The target is the TdcF protein from Oscillibacter.

Target sequence: MKSAWSTPSAPRPSSWIAQVSKSDALGAAWVSGLISQEAGGEVITGTSVAEQTRLILENLKNIVEDMGLTMEHIIKTNIFMRDLKDFNEMDAVYRRYFNSENPPARQCVEAGVWGGLDVEISAVVVLR

Starting nanobody, numbered sequentially along the chain: QVQLVESGGGLVQAGDSLRLSCAASGRTSDIYAMAWFRQAPGKEREFVAAISWFFNFIYYADSVRGRFTISKDNAKNTVNLRMNSLKSEDTAIYYCAALPPHPDYNPPDPENYDYWGQGTQVTVSS

Co-folded model of the target and the binder:
Amino acid sequence: MKSAWSTPSAPRPSSWIAQVSKSDALGAAWVSGLISQEAGGEVITGTSVAEQTRLILENLKNIVEDMGLTMEHIIKTNIFMRDLKDFNEMDAVYRRYFNSENPPARQCVEAGVWGGLDVEISAVVVLR
Amino acid sequence: QVQLVESGGGLVQAGDSLRLSCAASGRTSDIYAMAWFRQAPGKEREFVAAISWFFNFIYYADSVRGRFTISKDNAKNTVNLRMNSLKSEDTAIYYCAALPPHPDYNPPDPENYDYWGQGTQVTVSS
């Protein structure tokens, strides 16, 4: 069974996009791409890649915790950066949110990012 | 083509609230984001607020943050601007604007917007 899920503790997209899409059959959920945005929807511009990454991962943490899970349940992150020269700045913040001994799989590539920002992250979470 | 029609303007006193609405019609599938701009006499058009359709990304100018709220109703193809704690400095013609999909757009820049309404006057007296 597939179902949408959301929490007001993190930004909620509208029209045709779920904040989280869950699959009972796969025992997993997919979290839509997050950017530097407050839970109420305001995009936070004019900040560093580090601060954008921090806000994104705080939002992700709020989502997984409201699902009754932890960041340890994340099995995959997908990271999109406007400019890979900023990779080390993003990565320094990223490491604070994950365990180096059992980290999620990761993809990090250069791409245009919505909202006029520099970083977007989506994730896959195991439900058990 | 997209047509935009603003409504809700008027004369109010400082401290009052007012709600502007913008109705979109025509080929509304071309709308990625909608915004409000304003222009006071003798001044350049300035950004007020914007909202995207898909991602619910919201942007405010510093001068209105905390006082104005932008919202949308995708089913009705409308965008609303709730203006609280109005000041005489808010007196202007308010324009609704829209742009087609463009992932690198800069919300405050009016040159990014392809479609514009005729404007609605807001006058705030002291």
């Amino acid at each position: 069974m597939k179902s949408a899920w959301s929490t007001p503790s993190a930004p909620r997209p509208s029209s045709w996009i779920a904040q989280v899409s869950k699959s009972d059959a796969l025992g997993a959920a997919w979290v839509s791409g997050l950017i530097s945005q407050e839970a109420g929807g305001e995009v936070i511009t004019g900040t560093s890649v580090a601060e954008q990454t921090r806000l994104i991962l705080e939002n992700l943490k709020n989502i997984v915790e409201d699902m009754g899970l932890t960041m340890e349940h994340i099995i995959k992150t997908n990271i999109f950066m406007r400019d890979l020269k900023d990779f080390n700045e993003m990565d320094a913040v990223y490491r604070r949110y994950f365990n180096s001994e059992n980290p999620p799989a990761r993809q990090c590539v250069e791409a245009g990012v919505w909202g006029g920002l520099d970083v977007e992250i989506s994730a896959v979470v195991v439900l058990r | 083509q997209v047509q935009l029609v603003e409504s809700g303007g008027g004369l109010v006193q400082a401290g009052d609230s007012l709600r502007l609405s913008c109705a979109a019609s025509g080929r509304t599938s071309d709308i990625y984001a909608m915004a409000w701009f304003r222009q006071a006499p003798g001044k350049e058009r300035e950004f007020v607020a914007a909202i995207s359709w898909f991602f619910n990304f919201i942007y405010y100018a510093d001068s209105v943050r905390g006082r104005f709220t932008i919202s949308k109703d995708n089913a009705k193809n409308t965008v609303n601007l709730r203006m609280n704690s109005l000041k005489s400095e808010d007196t202007a013609i308010y324009y609704c604007a829209a742009l087609p999909p463009h992932p690198d757009y800069n919300p405050p820049d009016p040159e990014n917007y392809d479609y514009w309404g005729q404007g609605t006057q807001v006058t705030v007296s002291s």

All structures and effects on binding described here are computed, not measured.

The first mutant, F55P, replaces a ring in the binder's CDR2 that rests against target Ile17 and Trp114. It is predicted to weaken binding, and the starting design remains the reference, the best design so far. No reliable bound arrangement emerges. Proline probably cannot cover these hydrophobic side chains, and it may also distort the loop.

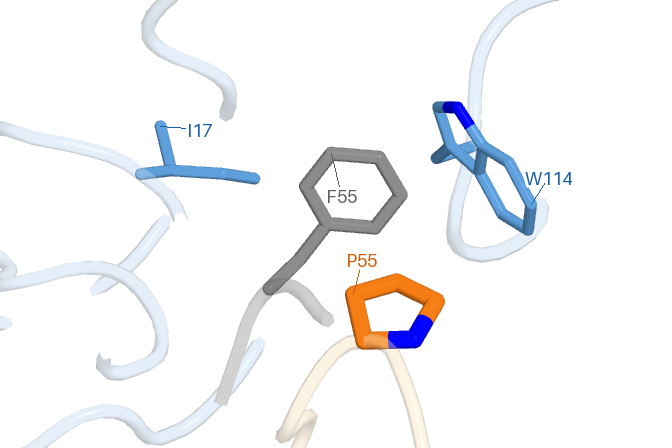
F55P beside target Ile17 and Trp114, with the old side chain gray, the new one orange and target residues blue. Only one of the repeated predictions is pictured each time, with dashes for its possible hydrogen bonds; the text counts only contacts that most of the models share.

N56F changes an asparagine that touches target Pro13 and hydrogen-bonds to the backbone of target Arg12. Predicted binding is essentially unchanged, so the change is dropped. Phenylalanine lies against target Pro13 and Gly41 and retains a main-chain bond to target Gln37, perhaps making up for the lost Arg12 bond.

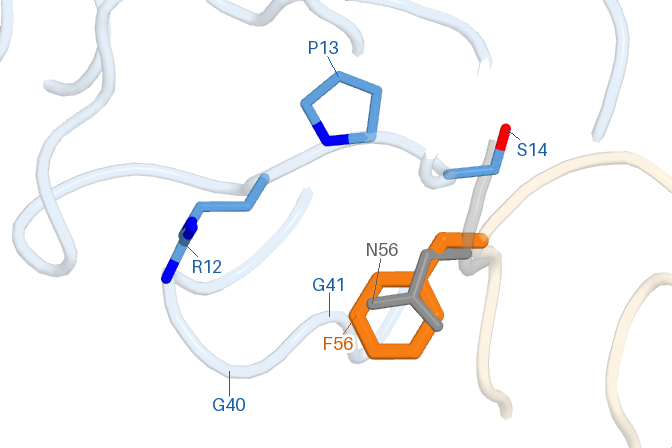
N56F with target Arg12, Pro13, Ser14 and Gly41.

W53F/F54P/F57S/I58F alters much of CDR2. Binder Trp53 and Phe54 adjoin target Ser14, Phe57 contacts target Ile35, Gln37, Val43, Trp114 and Gly115, and Ile58 pairs its backbone with target Gly41 and Val43. The mutant is computed to be unfavorable and is set aside. Phe58 preserves the pairing, while Ser57 offers only a hydrogen bond to target Gln37. Losing the ring's hydrophobic contacts is a plausible cause, though no change is isolated.

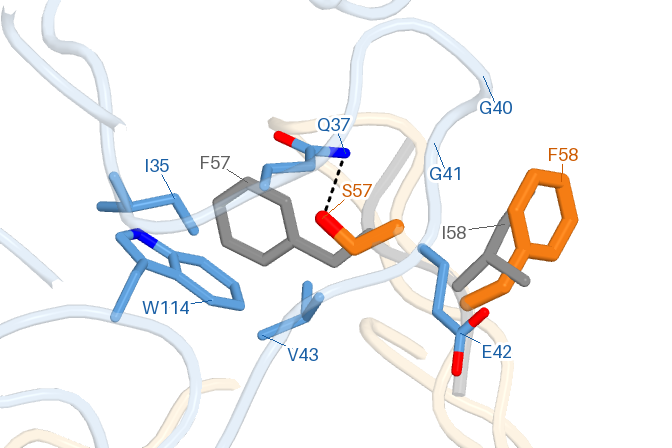
F57S and I58F with target Ile35, Gln37, Gly41, Val43 and Trp114.

F57K/I58S/Y59F changes binder Phe57 and Ile58 again, along with Tyr59, which leans on target Val43. Predicted binding is greatly reduced, and the reference stands. The model cannot place this mutant with confidence. A charged lysine would suit the nonpolar surroundings of position 57 poorly, but the other changes may contribute.

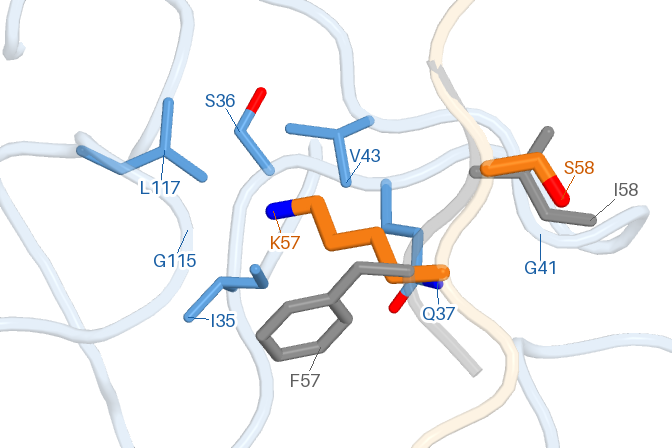
F57K and I58S, laid onto the earlier design's pose, near target Ile35, Gln37, Gly41 and Val43.

I58L exchanges the isoleucine that pairs with target Gly41 and Val43 for its isomer. This is predicted to strengthen binding, and the mutant becomes the reference. The pairing persists, while binder Tyr59 reaches target Thr45, binder Pro101 meets target Trp114, and binder Tyr32 bonds to the backbone of target Gly115. Binder Lys72 loses its bond to target Ser14. Leucine, which branches farther from the backbone, may let the loops settle differently.

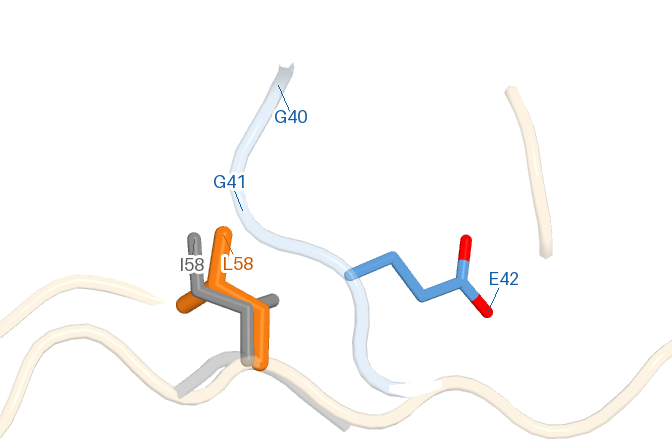
I58L beside target Gly40, Gly41 and Glu42.

F54S/N56G/P100V/Y105E spans CDR2 and CDR3. The backbones of binder Phe54 and Asn56 bond to target Ser14 and Gln37, respectively; Pro100 has no lasting contact, and Tyr105 grazes target Gly116. The combination is computed to be strongly unfavorable and is discarded. No dependable complex is obtained, so contacts cannot explain the result. Adding a glycine and removing a proline may loosen both loops.

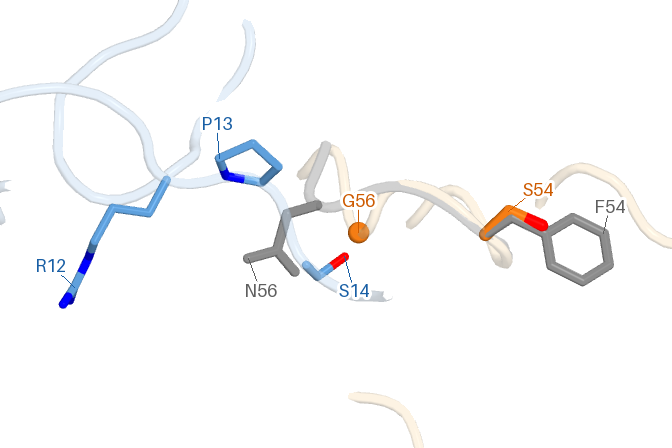
N56G and F54S near target Arg12, Pro13 and Ser14.

In CDR3, D104T/Y105K/N106P replaces an aspartate that forms a salt bridge with target Arg82 and two residues beside target Gly116. Predicted binding stays about level, and the reference is retained. Binder Thr104 contacts target Gly112, and binder Pro103 and Thr104 pair their backbones with target Gly115 and Gly116. These gains seem to offset the loss of the salt bridge and several neighboring contacts.

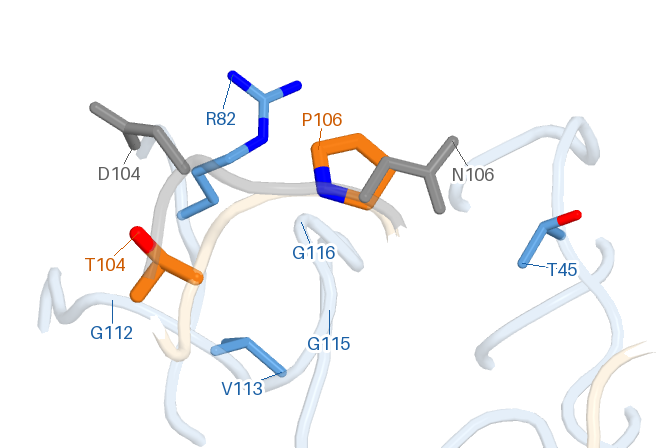
D104T and N106P with target Arg82, Gly112, Gly115 and Gly116.

N56K changes the binder residue whose backbone bonds to target Gln37. It is computed to be neutral and is not kept. Lysine preserves that bond and touches target Ser14. As with phenylalanine, the position appears to accept a quite different side chain.

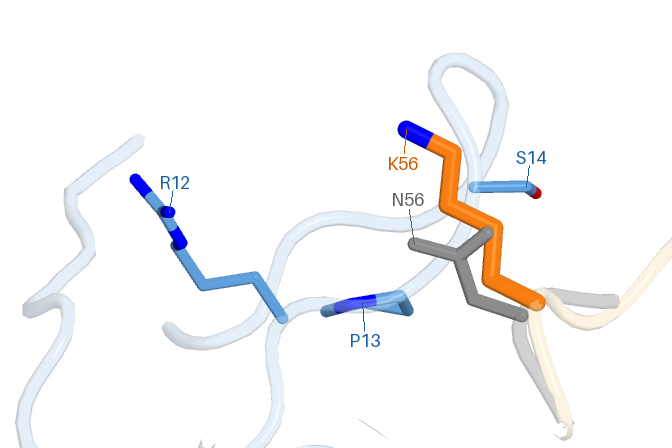
N56K beside target Arg12, Pro13 and Ser14.

N56G/Y105K/N106P removes the same asparagine side chain and repeats two changes beside target Gly116. Predicted binding is reduced, leaving the reference in place. Binder Gly56 loses the bond to target Gln37, and binder Phe54 loses its bond to target Ser14. Glycine may make CDR2 too flexible, although the CDR3 changes also lack their earlier partner, D104T.

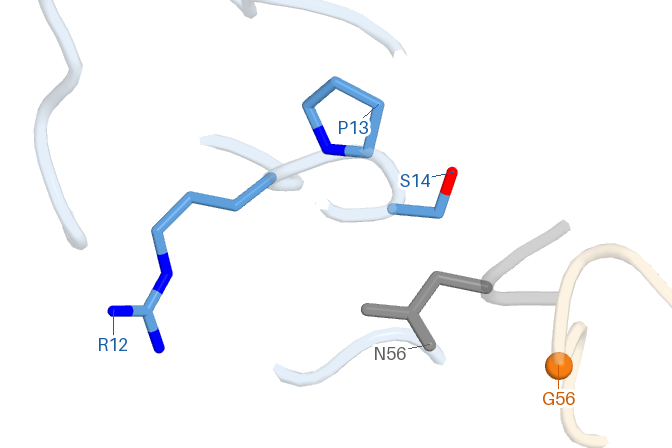
N56G near target Arg12, Pro13 and Ser14.

P107G takes away a CDR3 proline that sits against target Gly115. Predicted binding hardly moves, and the proline stays. Glycine makes no persistent contact, and binder Tyr32, Pro101 and Pro103 each give up an interaction, suggesting that these peripheral contacts contribute little.

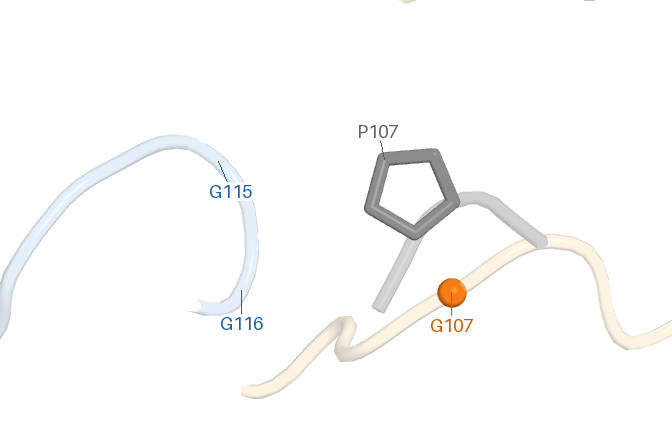
P107G beside target Gly115 and Gly116.

F54S/H102D/D104T/Y105K changes binder Phe54, bonded to target Ser14; His102 and Tyr105, which brush target Trp114 and Gly116; and Asp104, the partner of target Arg82. Predicted binding is improved, and all four changes enter the reference. Binder Pro103 and Thr104 again pair with the backbone of target Gly115 and Gly116, and Pro103 meets target Trp114. Ser54, Asp102 and Lys105 make little or no contact. The pairing may help, but it also appeared in a neutral mutant, so it cannot be the whole explanation.

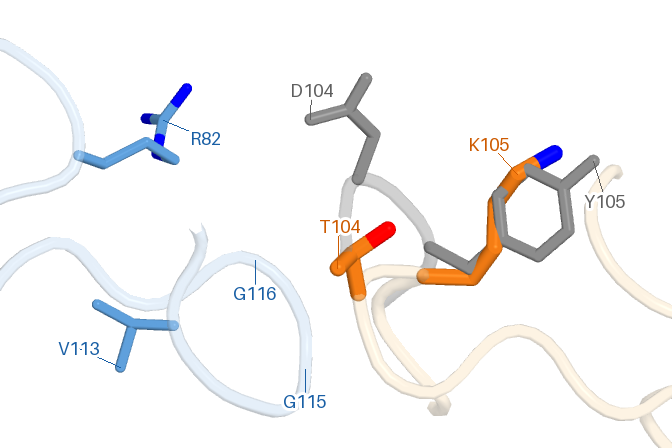
D104T and Y105K with target Arg82, Gly115 and Gly116.

N106P, now alone, replaces a binder residue that skims target Thr45 and Gly115. The predicted effect is negligible, and the reference is unchanged. Proline itself only brushes target Gly115. Binder Phe55 and Pro107 regain contact with target Ile17 and Gly115, respectively, to no evident benefit.

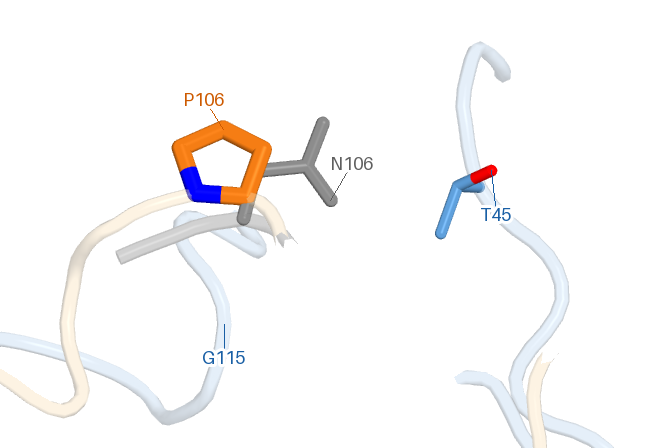
N106P near target Thr45 and Gly115.

Y32H changes a CDR1 tyrosine lying against target Trp114. The change is computed to be unfavorable and is rejected. Histidine still contacts the tryptophan, so no lost contact accounts for the result. Its more polar ring may be costly to bury there.

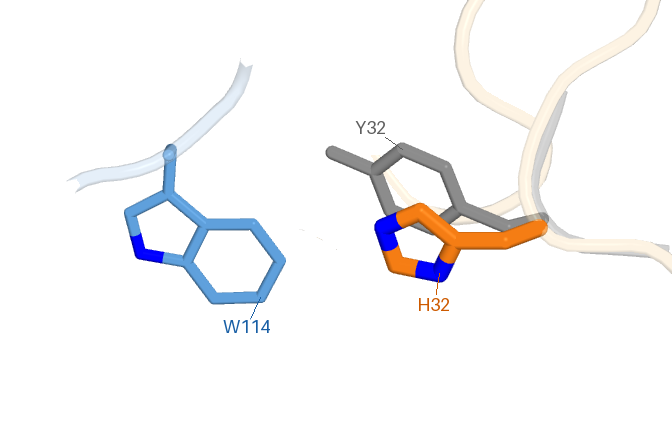
Y32H against target Trp114.

N56G/P100V/P108Y changes binder Asn56, now only lightly touching target Gln37 and Gly41; Pro100, still without a steady partner; and Pro108, at the edge of target Thr45. It is predicted to weaken binding markedly and is not adopted. Tyr108 gains contact with Thr45, but binder Thr104 loses its backbone bond to target Gly116. Removing two prolines may disturb the shape of CDR3, and N56G is again a suspect.

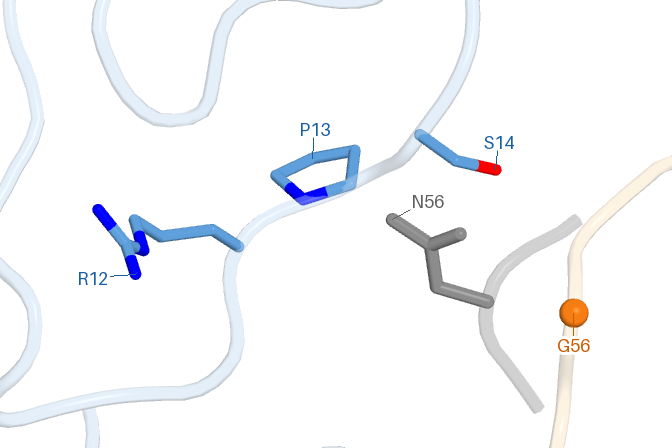
N56G with target Arg12, Pro13 and Ser14.

D30S/P101G/N106P changes two binder residues with no stable target contact, plus the asparagine near target Thr45 and Gly115. The mutant is computed to be favorable and takes over as the reference. The new residues scarcely reach the target, but binder Phe55 regains target Ile17 and binder Thr104 contacts target Gly112. Since N106P alone is neutral, the gain probably involves D30S or P101G, perhaps through loop shape.

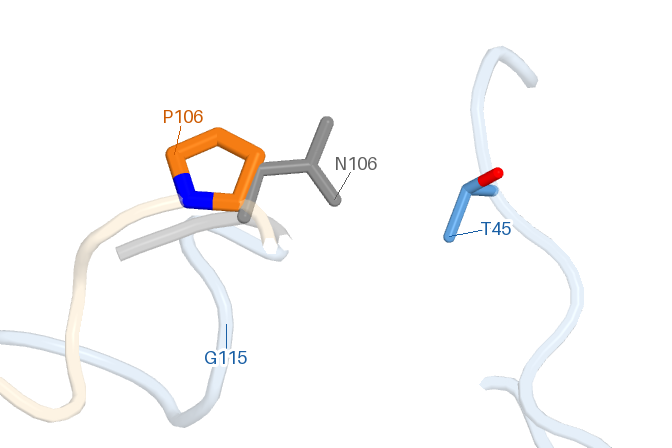
N106P beside target Thr45 and Gly115.

Y32S removes the CDR1 ring that touches target Trp114. Predicted binding is about the same, and tyrosine is retained. Serine makes no lasting contact, so the ring seems dispensable in this reference. Histidine's earlier penalty may therefore reflect an ill-suited group beside the tryptophan, or simply a different background.

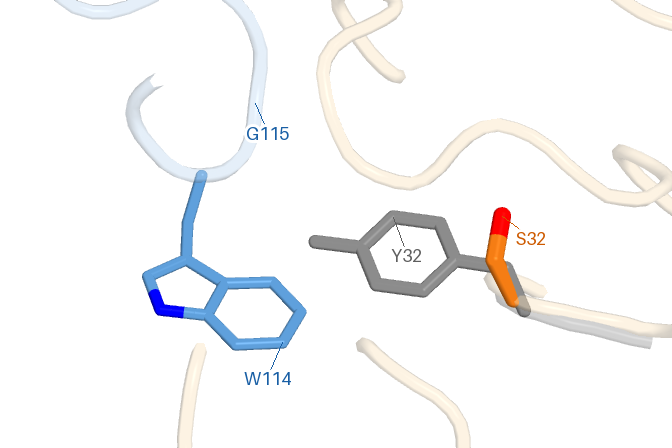
Y32S near target Trp114 and Gly115.

Y32F/N56D/Y59H changes binder Tyr32 at target Trp114, Asn56 at target Gln37, and Tyr59 on target Val43 and Thr45. Predicted binding falls sharply, and the reference holds. Phe32 only grazes Trp114, Asp56 loses the backbone bond to Gln37, and His59 keeps Val43 but not Thr45. The added negative charge or the smaller ring at position 59 could be responsible, but the effects cannot be separated.

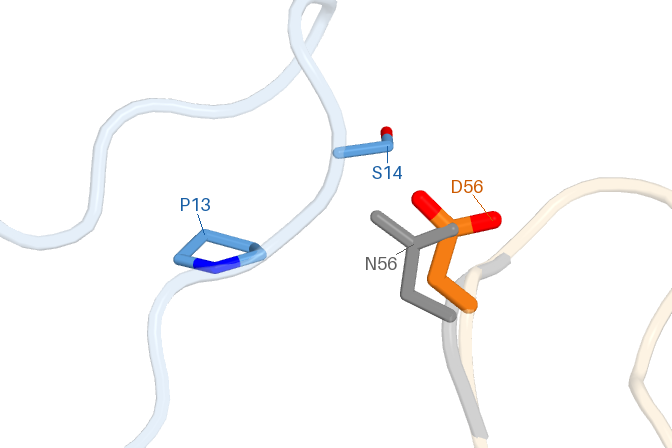
N56D beside target Pro13 and Ser14.

The best design carries D30S/F54S/I58L/P101G/H102D/D104T/Y105K/N106P. It has a confidently modelled interface and is predicted to bind far better than the starting nanobody.

Final sequence: QVQLVESGGGLVQAGDSLRLSCAASGRTSSIYAMAWFRQAPGKEREFVAAISWSFNFLYYADSVRGRFTISKDNAKNTVNLRMNSLKSEDTAIYYCAALPGDPTKPPPDPENYDYWGQGTQVTVSS

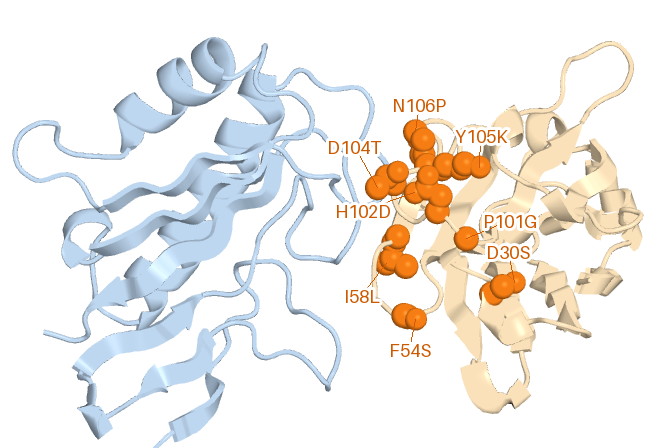
The final complex, with the target pale blue, the binder pale orange and side chains that differ from the start as orange spheres.

For this target, the predictions favor a hydrophobic CDR2 backed by main-chain hydrogen bonds. Binder Phe55 and Phe57 supply aromatic rings that together cover target Ile17, Ile35, Val43 and Trp114. Position 58 pairs with target Gly41 and Val43, and leucine there is the only single change predicted to help. Binder Tyr59 covers target Val43 and Thr45, while framework Tyr60 and Arg65 meet target Glu42, the arginine through a salt bridge. In CDR3, the favored designs pair Pro103 and Thr104 with the backbone of target Gly115 and Gly116, and do without a salt bridge to target Arg82.

Binder position 56 tolerates asparagine, phenylalanine or lysine, and position 32 tyrosine or serine. The predictions argue against proline at 55 and histidine at 32. With less certainty, because these appear only in combinations, they also disfavor serine or lysine at 57, glycine or aspartate at 56, histidine at 59 and valine at 100.